Designing an antibody Fv against Listeria glycerol-3-phosphate dehydrogenase

Our target was glycerol-3-phosphate dehydrogenase from Listeria, with this sequence: MVQKNIDAFIEKKAKEGNNRFGWSLAEGRELAKRYGSNIDHVFTYAQEHKENGTSSLPNSLYAQLHYAIYQEAVIHPVDFLLRRTGYLLFDMPYLLEWKEEVIEDMNNLFQWDAQTKEQLIAELQTQIDDAREPADWH

The starting Fv, numbered sequentially along each chain, was: VH: QVQLVQSGAEVQKPGASVKVSCKASGYSLADYLINWVRQATGQGLEWMGWMYLDKGYKGYAQKFQGRVTLTRNTSISTAYMELTSLRSEDTAVYYCATINLRPPGGAFRFEYWGQGTLVTVSS VL: DIQLTQSPSSLSASVGDSVTITCRASQGIINNLAWYQQRPGKVPEVLIYAASNLQSGVPSRFSGSGSGTDFTLTISSLQPEDVATYYCQKLLPPPYTFGQGTRLEIK

The two are predicted to dock like this:
Amino acid sequence: MVQKNIDAFIEKKAKEGNNRFGWSLAEGRELAKRYGSNIDHVFTYAQEHKENGTSSLPNSLYAQLHYAIYQEAVIHPVDFLLRRTGYLLFDMPYLLEWKEEVIEDMNNLFQWDAQTKEQLIAELQTQIDDAREPADWH
Amino acid sequence: QVQLVQSGAEVQKPGASVKVSCKASGYSLADYLINWVRQATGQGLEWMGWMYLDKGYKGYAQKFQGRVTLTRNTSISTAYMELTSLRSEDTAVYYCATINLRPPGGAFRFEYWGQGTLVTVSS
Amino acid sequence: DIQLTQSPSSLSASVGDSVTITCRASQGIINNLAWYQQRPGKVPEVLIYAASNLQSGVPSRFSGSGSGTDFTLTISSLQPEDVATYYCQKLLPPPYTFGQGTRLEIK
Repeated sequence: MVQKNIDAFIEKKAKEGNNRFGWSLAEGRELAKRYGSNIDHVFTYAQEHKENGTSSLPNSLYAQLHYAIYQEAVIHPVDFLLRRTGYLLFDMPYLLEWKEEVIEDMNNLFQWDAQTKEQLIAELQTQIDDAREPADWH
Repeated sequence: QVQLVQSGAEVQKPGASVKVSCKASGYSLADYLINWVRQATGQGLEWMGWMYLDKGYKGYAQKFQGRVTLTRNTSISTAYMELTSLRSEDTAVYYCATINLRPPGGAFRFEYWGQGTLVTVSS
Repeated sequence: DIQLTQSPSSLSASVGDSVTITCRASQGIINNLAWYQQRPGKVPEVLIYAASNLQSGVPSRFSGSGSGTDFTLTISSLQPEDVATYYCQKLLPPPYTFGQGTRLEIK
């Protein structure tokens, strides 16, 4: 009963993400597991991006970033990319592809001074270097 | 409980600088952003910038970029706001205020305010 | 940057009236909006957060509503101590922009 209800919820939300925003079903399932019932708030940010977004981020990444900033008070890239999403640990190629756009989107929102921006980029690079192994990432 | 205590009133001449302090107590530096807001007499509230005291991250309102500098001394839980090249229109009450980054059960707001610091700029 | 425009800029009402103040954001902010009361000579104090949640200790005659771009603060059964200027504010992320304020007076 409980296991079937959880699976049904995941499939329902994955189909919603696919239908509304073009997310793959696999990604939609991953996000439904990650956010649980809070995924409806993530959908709200995905809708904002679709309607009015100027960001070059993928829709699902934009939605997760803005959910983290607006709803969970994320203030720096490492918190988002490592602690909130886990991309640094579990999908380094995706992180490396989009990290600059994440940083720029956050900078546009937070209005970092130059010293803060440089510090945050360096802190992210340190985490990337610490996590990186040649076989895993090449 | 969280308390914010600001330094006393200042009188400055045009072209000078002023540095206002805001001592915070009753909280962990990792849990709060400190913000600076000013209010000229009979005018509205104007946000100036933010600082995360734990790591020193900061950002400024575009209007104040280049004239405001936020600094900190974490050993005494104190934030500082310095405004340079003062003009008469900088005469205002300057407030520090907090956002809790991990609010219990909650959403974000400037929950705690310092008492305000009057800065008067006159020749 | 997101702009907040309050309406009206000032108003005058009688004790017992119901008044409504509006705040319009230039872009959607979902529910990330707070309302503040600043009584004459006092520091601002939060009334409402997340558009509609009443801060602890605030009388229930204050209420907030709205989402997206259009928000309202309602004061039912106005009291003499409600003489103040009221501000809306966008919260996280920066800029933490305030509306221009609404001055409320009692006739």

Every structure here was predicted, and every verdict on binding was computed from those structures, not measured.

The first design put phenylalanine in place of VH Ala107, in CDR-H3, and the prediction was that it probably bound better. Alanine had made no lasting contact, whereas the ring lay against the target's Ala73, Ile75 and Phe110. Covering that hydrophobic patch plausibly outweighed a backbone hydrogen bond lost between VH Tyr60 and target Gln111. This design became the incumbent, the one to beat.

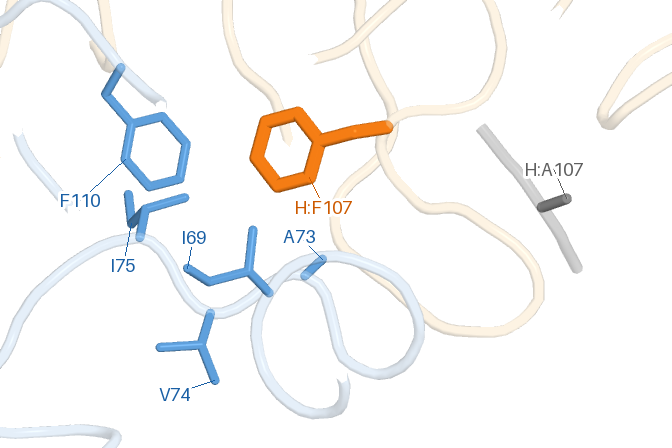
Phenylalanine in place of VH Ala107 near target Ala73, Ile75 and Phe110, with the old side chain gray, the new one orange and the target's residues blue. The close-ups each come from a single predicted structure, whose polar contacts are dashed; some don't hold up in repeat predictions, and the text doesn't count them.

Next came tyrosine in place of VH Gly56, with phenylalanine in place of VH Leu101. Together they seemed to hurt predicted binding badly. Gly56, in CDR-H2, had only grazed target Thr116, while Leu101, in CDR-H3, had rested on Ile75. The design could not be placed reliably on the target. Either ring might have been too bulky, but the pair left the blame unassigned.

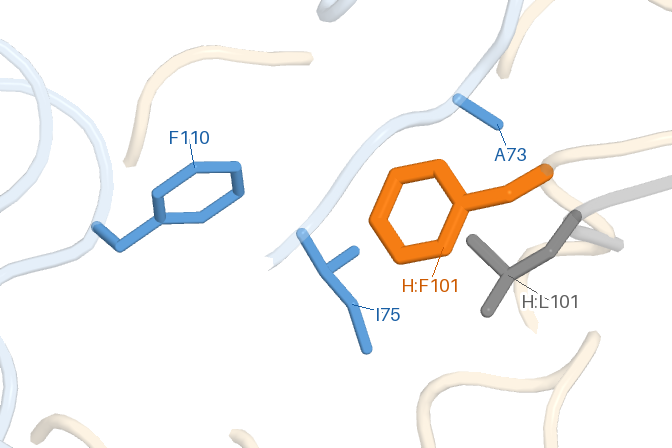
Phenylalanine in place of VH Leu101, near target Ala73, Ile75 and Phe110.

With leucine in place of VL Pro93, in CDR-L3, the modelled association was heavily disfavored relative to the incumbent. Proline had sat against target Leu109, and leucine yielded no dependable structure. Both are nonpolar, so proline's compact shape or its restraint on the backbone was probably what mattered.

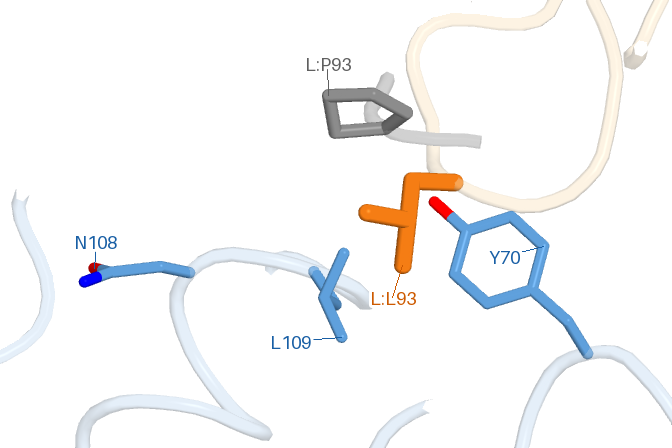
Leucine in place of VL Pro93, near target Tyr70, Asn108 and Leu109.

For lysine in place of VH Gly59, plus glycine in place of VL Asn32, we expected much weaker binding than the incumbent's. Gly59 had skimmed the target from Phe110 to Asp113, and Asn32 had brushed Tyr70. The new arrangement was uncertain. A long lysine may not have fitted where the CDR-H2 backbone ran so near the target, though the VL change could also have been responsible.

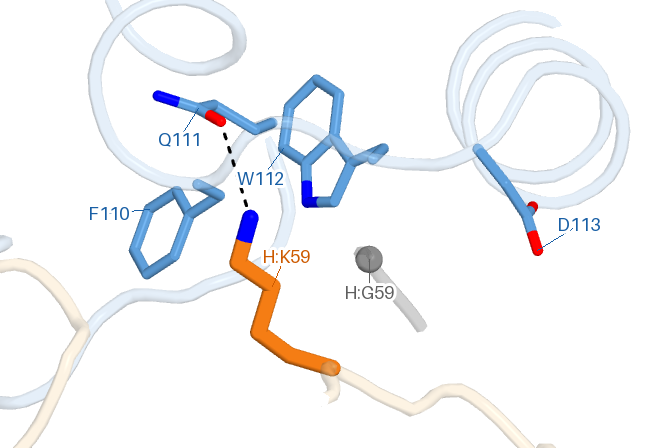
Lysine in place of VH Gly59, near target Phe110, Gln111, Trp112 and Asp113.

Phenylalanine in place of VH Tyr57 gave what was, by prediction, probably a far worse binder. This CDR-H2 tyrosine had nestled among the target's Ile75, His76, Thr116, Gln119, Leu120 and Glu123, hydrogen bonding to Glu123. Only the hydroxyl was removed, yet no trustworthy complex emerged. That suggested the bond to the carboxylate helped anchor the ring.

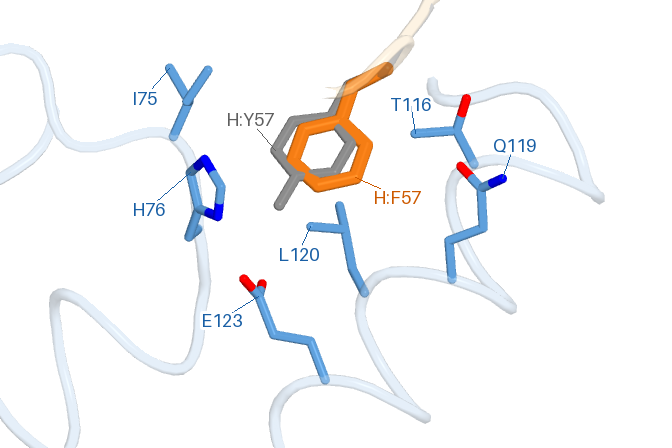
Phenylalanine in place of VH Tyr57, near target His76, Gln119, Leu120 and Glu123.

Methionine in place of VH Leu101 appeared to harm computed binding. Both side chains touched target Ile75, so the contacts did not explain the drop. Perhaps branched leucine fitted more snugly than flexible methionine.

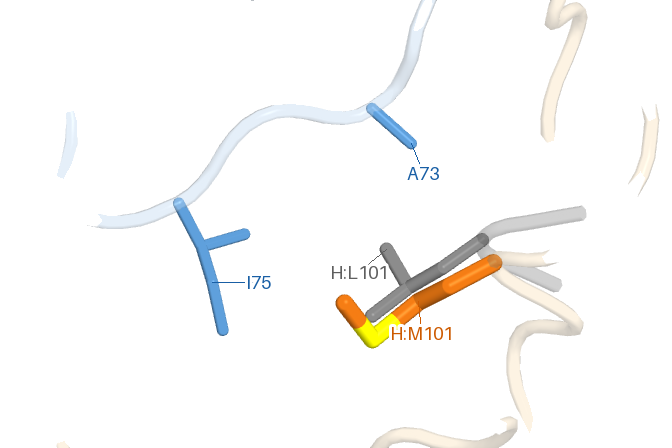
Methionine in place of VH Leu101, near target Ala73 and Ile75.

For the design carrying serine in place of VH Lys55 and threonine in place of VH Lys58, predicted association fell far behind the incumbent's. Lys55 had bonded to target Gln119 through its backbone. Lys58 had done more, with a salt bridge to Asp113, a hydrogen bond to Gln115, and backbone bonds to Asp113 and Thr116. The design found no convincing placement. Threonine cannot make a salt bridge, so it was the likelier culprit, but neither change was tested alone.

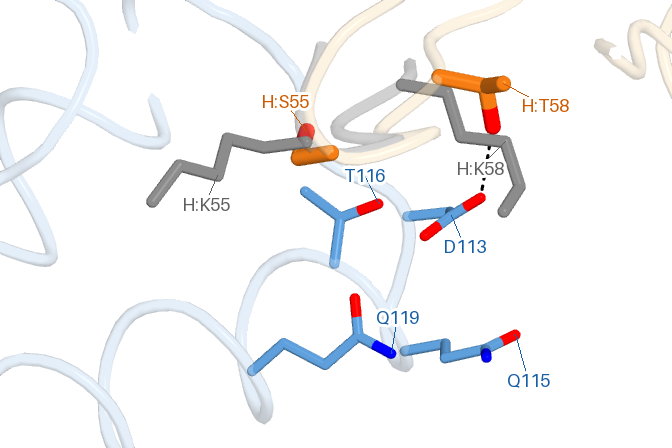
Serine and threonine in place of VH Lys55 and Lys58, near target Asp113, Gln115, Thr116 and Gln119.

With threonine in place of both VH Tyr52 and VL Leu92, we again expected far weaker binding. The tyrosine had covered target Ile75 and the leucine had leaned on Phe110. The resulting model was too uncertain to read. Small, polar threonines would presumably cover those hydrophobic residues poorly, although their separate costs were unknown.

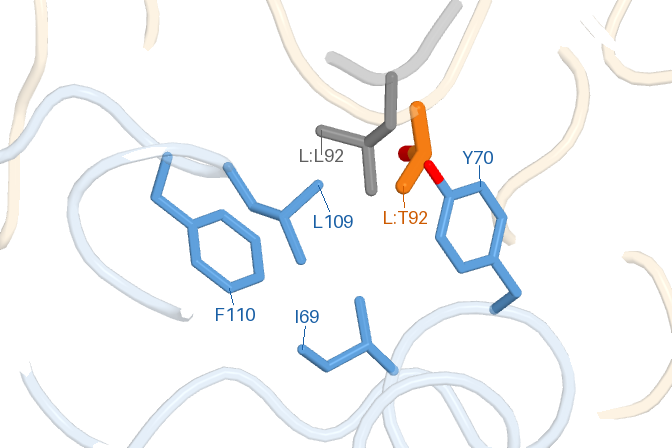
Threonine in place of VL Leu92, near target Ile69, Tyr70, Leu109 and Phe110.

Tyrosine in place of VL Asn32, in CDR-L1, was computed to be a probable step down in binding. Where asparagine had just reached target Tyr70, the ring met Tyr45, His66 and Tyr70 and hydrogen bonded to His66. Across the interface, CDR-H3 traded contacts and VH Lys58 lost its bond to Gln115. Those shifts may have offset the gain, but the cause was unclear. Added contacts alone did not make a better design.

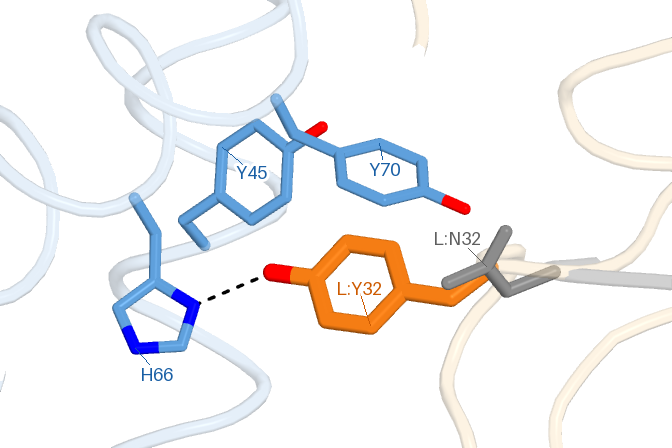
Tyrosine in place of VL Asn32, near target Tyr45, His66 and Tyr70.

Glutamate in place of VH Arg102, together with phenylalanine in place of VL Pro94, seemed to help predicted binding greatly. Neither residue at VH 102 held a contact with the target. In CDR-L3, Pro94 had touched target Phe110, whereas Phe94 lay along Leu109, Phe110 and Gln111 and made a backbone hydrogen bond with Leu109. Proline lacks an amide hydrogen, so replacing it may have allowed that bond. Meanwhile VH Phe107 left Ala73 and bonded backbone to backbone with Tyr70, and VH Phe108 settled on Ala73 and Phe110. The charge reversal could also have contributed, so the credit belonged to the pair, and both changes entered the incumbent.

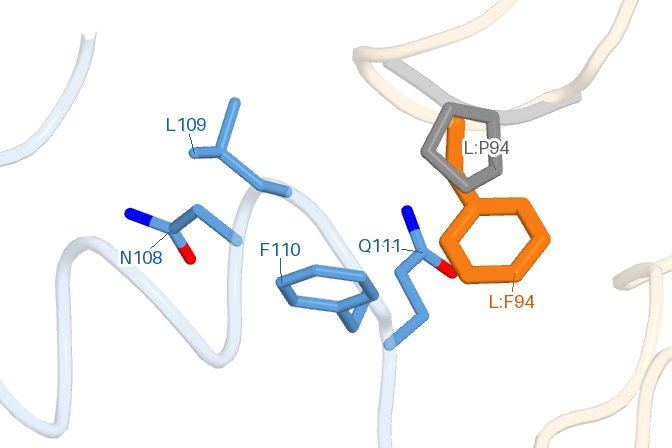
Phenylalanine in place of VL Pro94, near target Leu109, Phe110 and Gln111.

With glutamate in place of VH Lys58 and leucine in place of VH Phe108, the modelled association was strongly disfavored against this new incumbent. No reliable complex formed. Glutamate would have set a negative charge beside target Asp113, lysine's former partner, and leucine would have offered Ala73 and Phe110 less surface. Either could have done the damage.

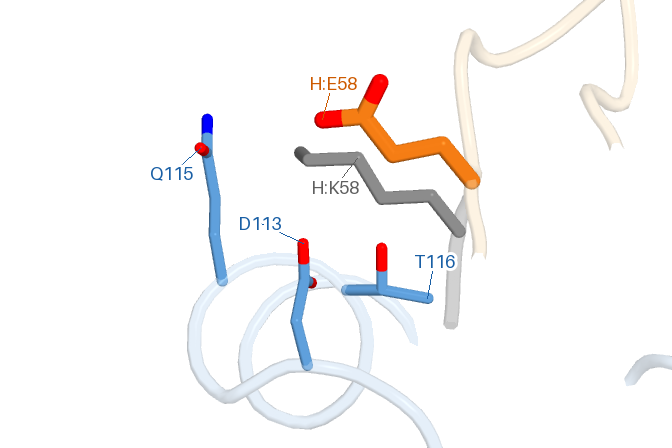
Glutamate in place of VH Lys58, near target Asp113, Gln115 and Thr116.

For threonine in place of VH Ile99, we expected binding on par with the incumbent's. Neither side chain at this CDR-H3 position engaged the target, which fitted the neutral result. The incumbent kept its isoleucine.

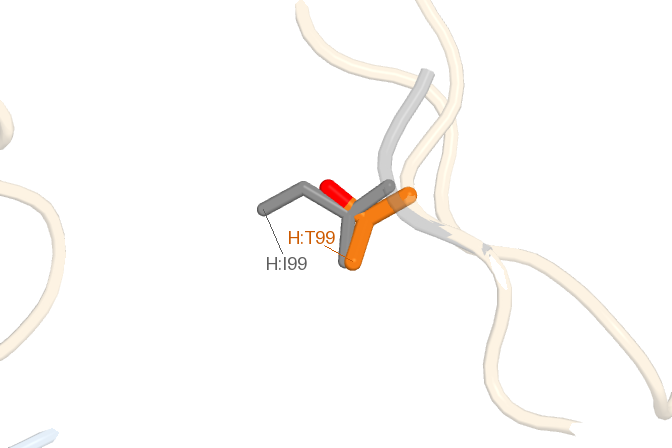
Threonine in place of VH Ile99, with no target residue close enough to draw.

Glycine in place of VL Tyr96 was predicted to give a probably better binder. Neither residue kept a contact with the target, so the interface offered no direct explanation. Removing the ring might have let CDR-L3 or its neighbors settle differently. The glycine was carried forward.

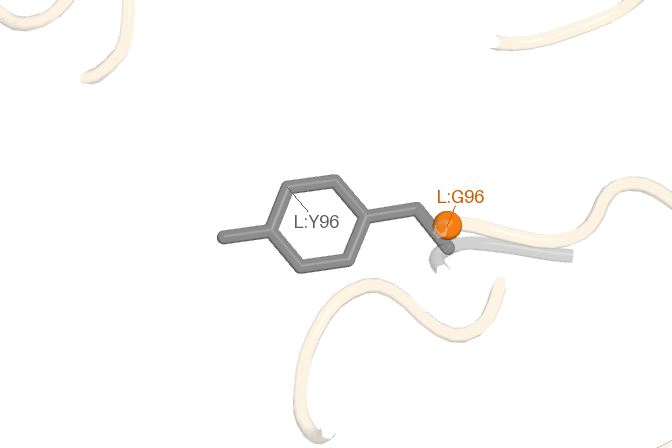
Glycine in place of VL Tyr96, with no target residue close enough to draw.

Alanine in place of VL Phe94 seemed to make little difference to computed binding. It preserved the backbone bond with target Leu109, still touched Phe110 and Gln111, and added a backbone bond to Gln111. The ring was thus apparently dispensable in this setting, and the backbone probably did the useful work. The incumbent stood.

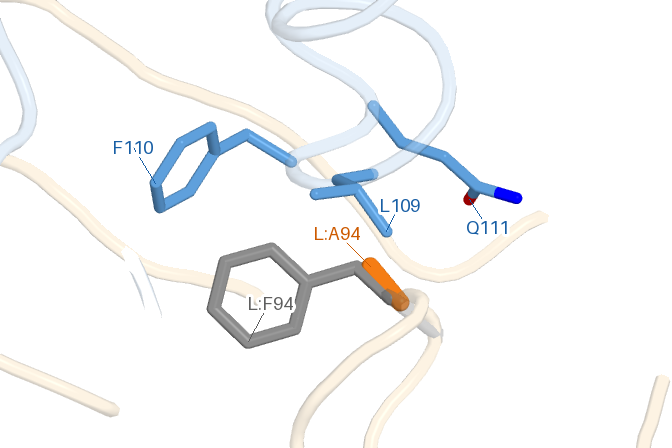
Alanine in place of VL Phe94, near target Leu109, Phe110 and Gln111.

The best design overall carried VH Glu102 and Phe107 with VL Phe94 and Gly96. It had a confidently modelled interface and was predicted to bind far better than the start. Its sequence was: VH: QVQLVQSGAEVQKPGASVKVSCKASGYSLADYLINWVRQATGQGLEWMGWMYLDKGYKGYAQKFQGRVTLTRNTSISTAYMELTSLRSEDTAVYYCATINLEPPGGFFRFEYWGQGTLVTVSS VL: DIQLTQSPSSLSASVGDSVTITCRASQGIINNLAWYQQRPGKVPEVLIYAASNLQSGVPSRFSGSGSGTDFTLTISSLQPEDVATYYCQKLLPFPGTFGQGTRLEIK

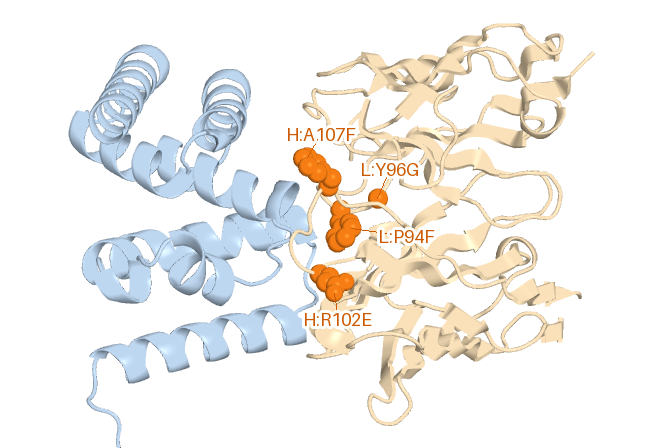
The final complex, with the target pale blue, the binder pale orange and the side chains that differ from the start as orange spheres.

So what did this target want? The predictions favored hydrophobic cover for its Ala73, Ile75 and Phe110, supplied by VH Trp50, Tyr52, Leu101 and Phe108 and by VL Leu92. They favored phenylalanine over alanine at VH 107, and a tyrosine at VH 57 with a hydroxyl for target Glu123. A positive side chain at VH 58 appeared to suit Asp113, though that position was only changed alongside others. Against target Leu109, they favored proline at VL 93 followed by a residue able to bond through its backbone, with phenylalanine and alanine serving about equally. Away from the contacts, VL 96 did better as glycine, and VH Glu102 was supported only as half of a pair.

The changes to avoid, by the same predictions, were phenylalanine at VH 57, methionine at VH 101, leucine at VL 93 and tyrosine at VL 32. On the weaker evidence of paired changes, they also discouraged enlarging VH Gly56 or Gly59 and shrinking the side chains that covered the hydrophobic patch.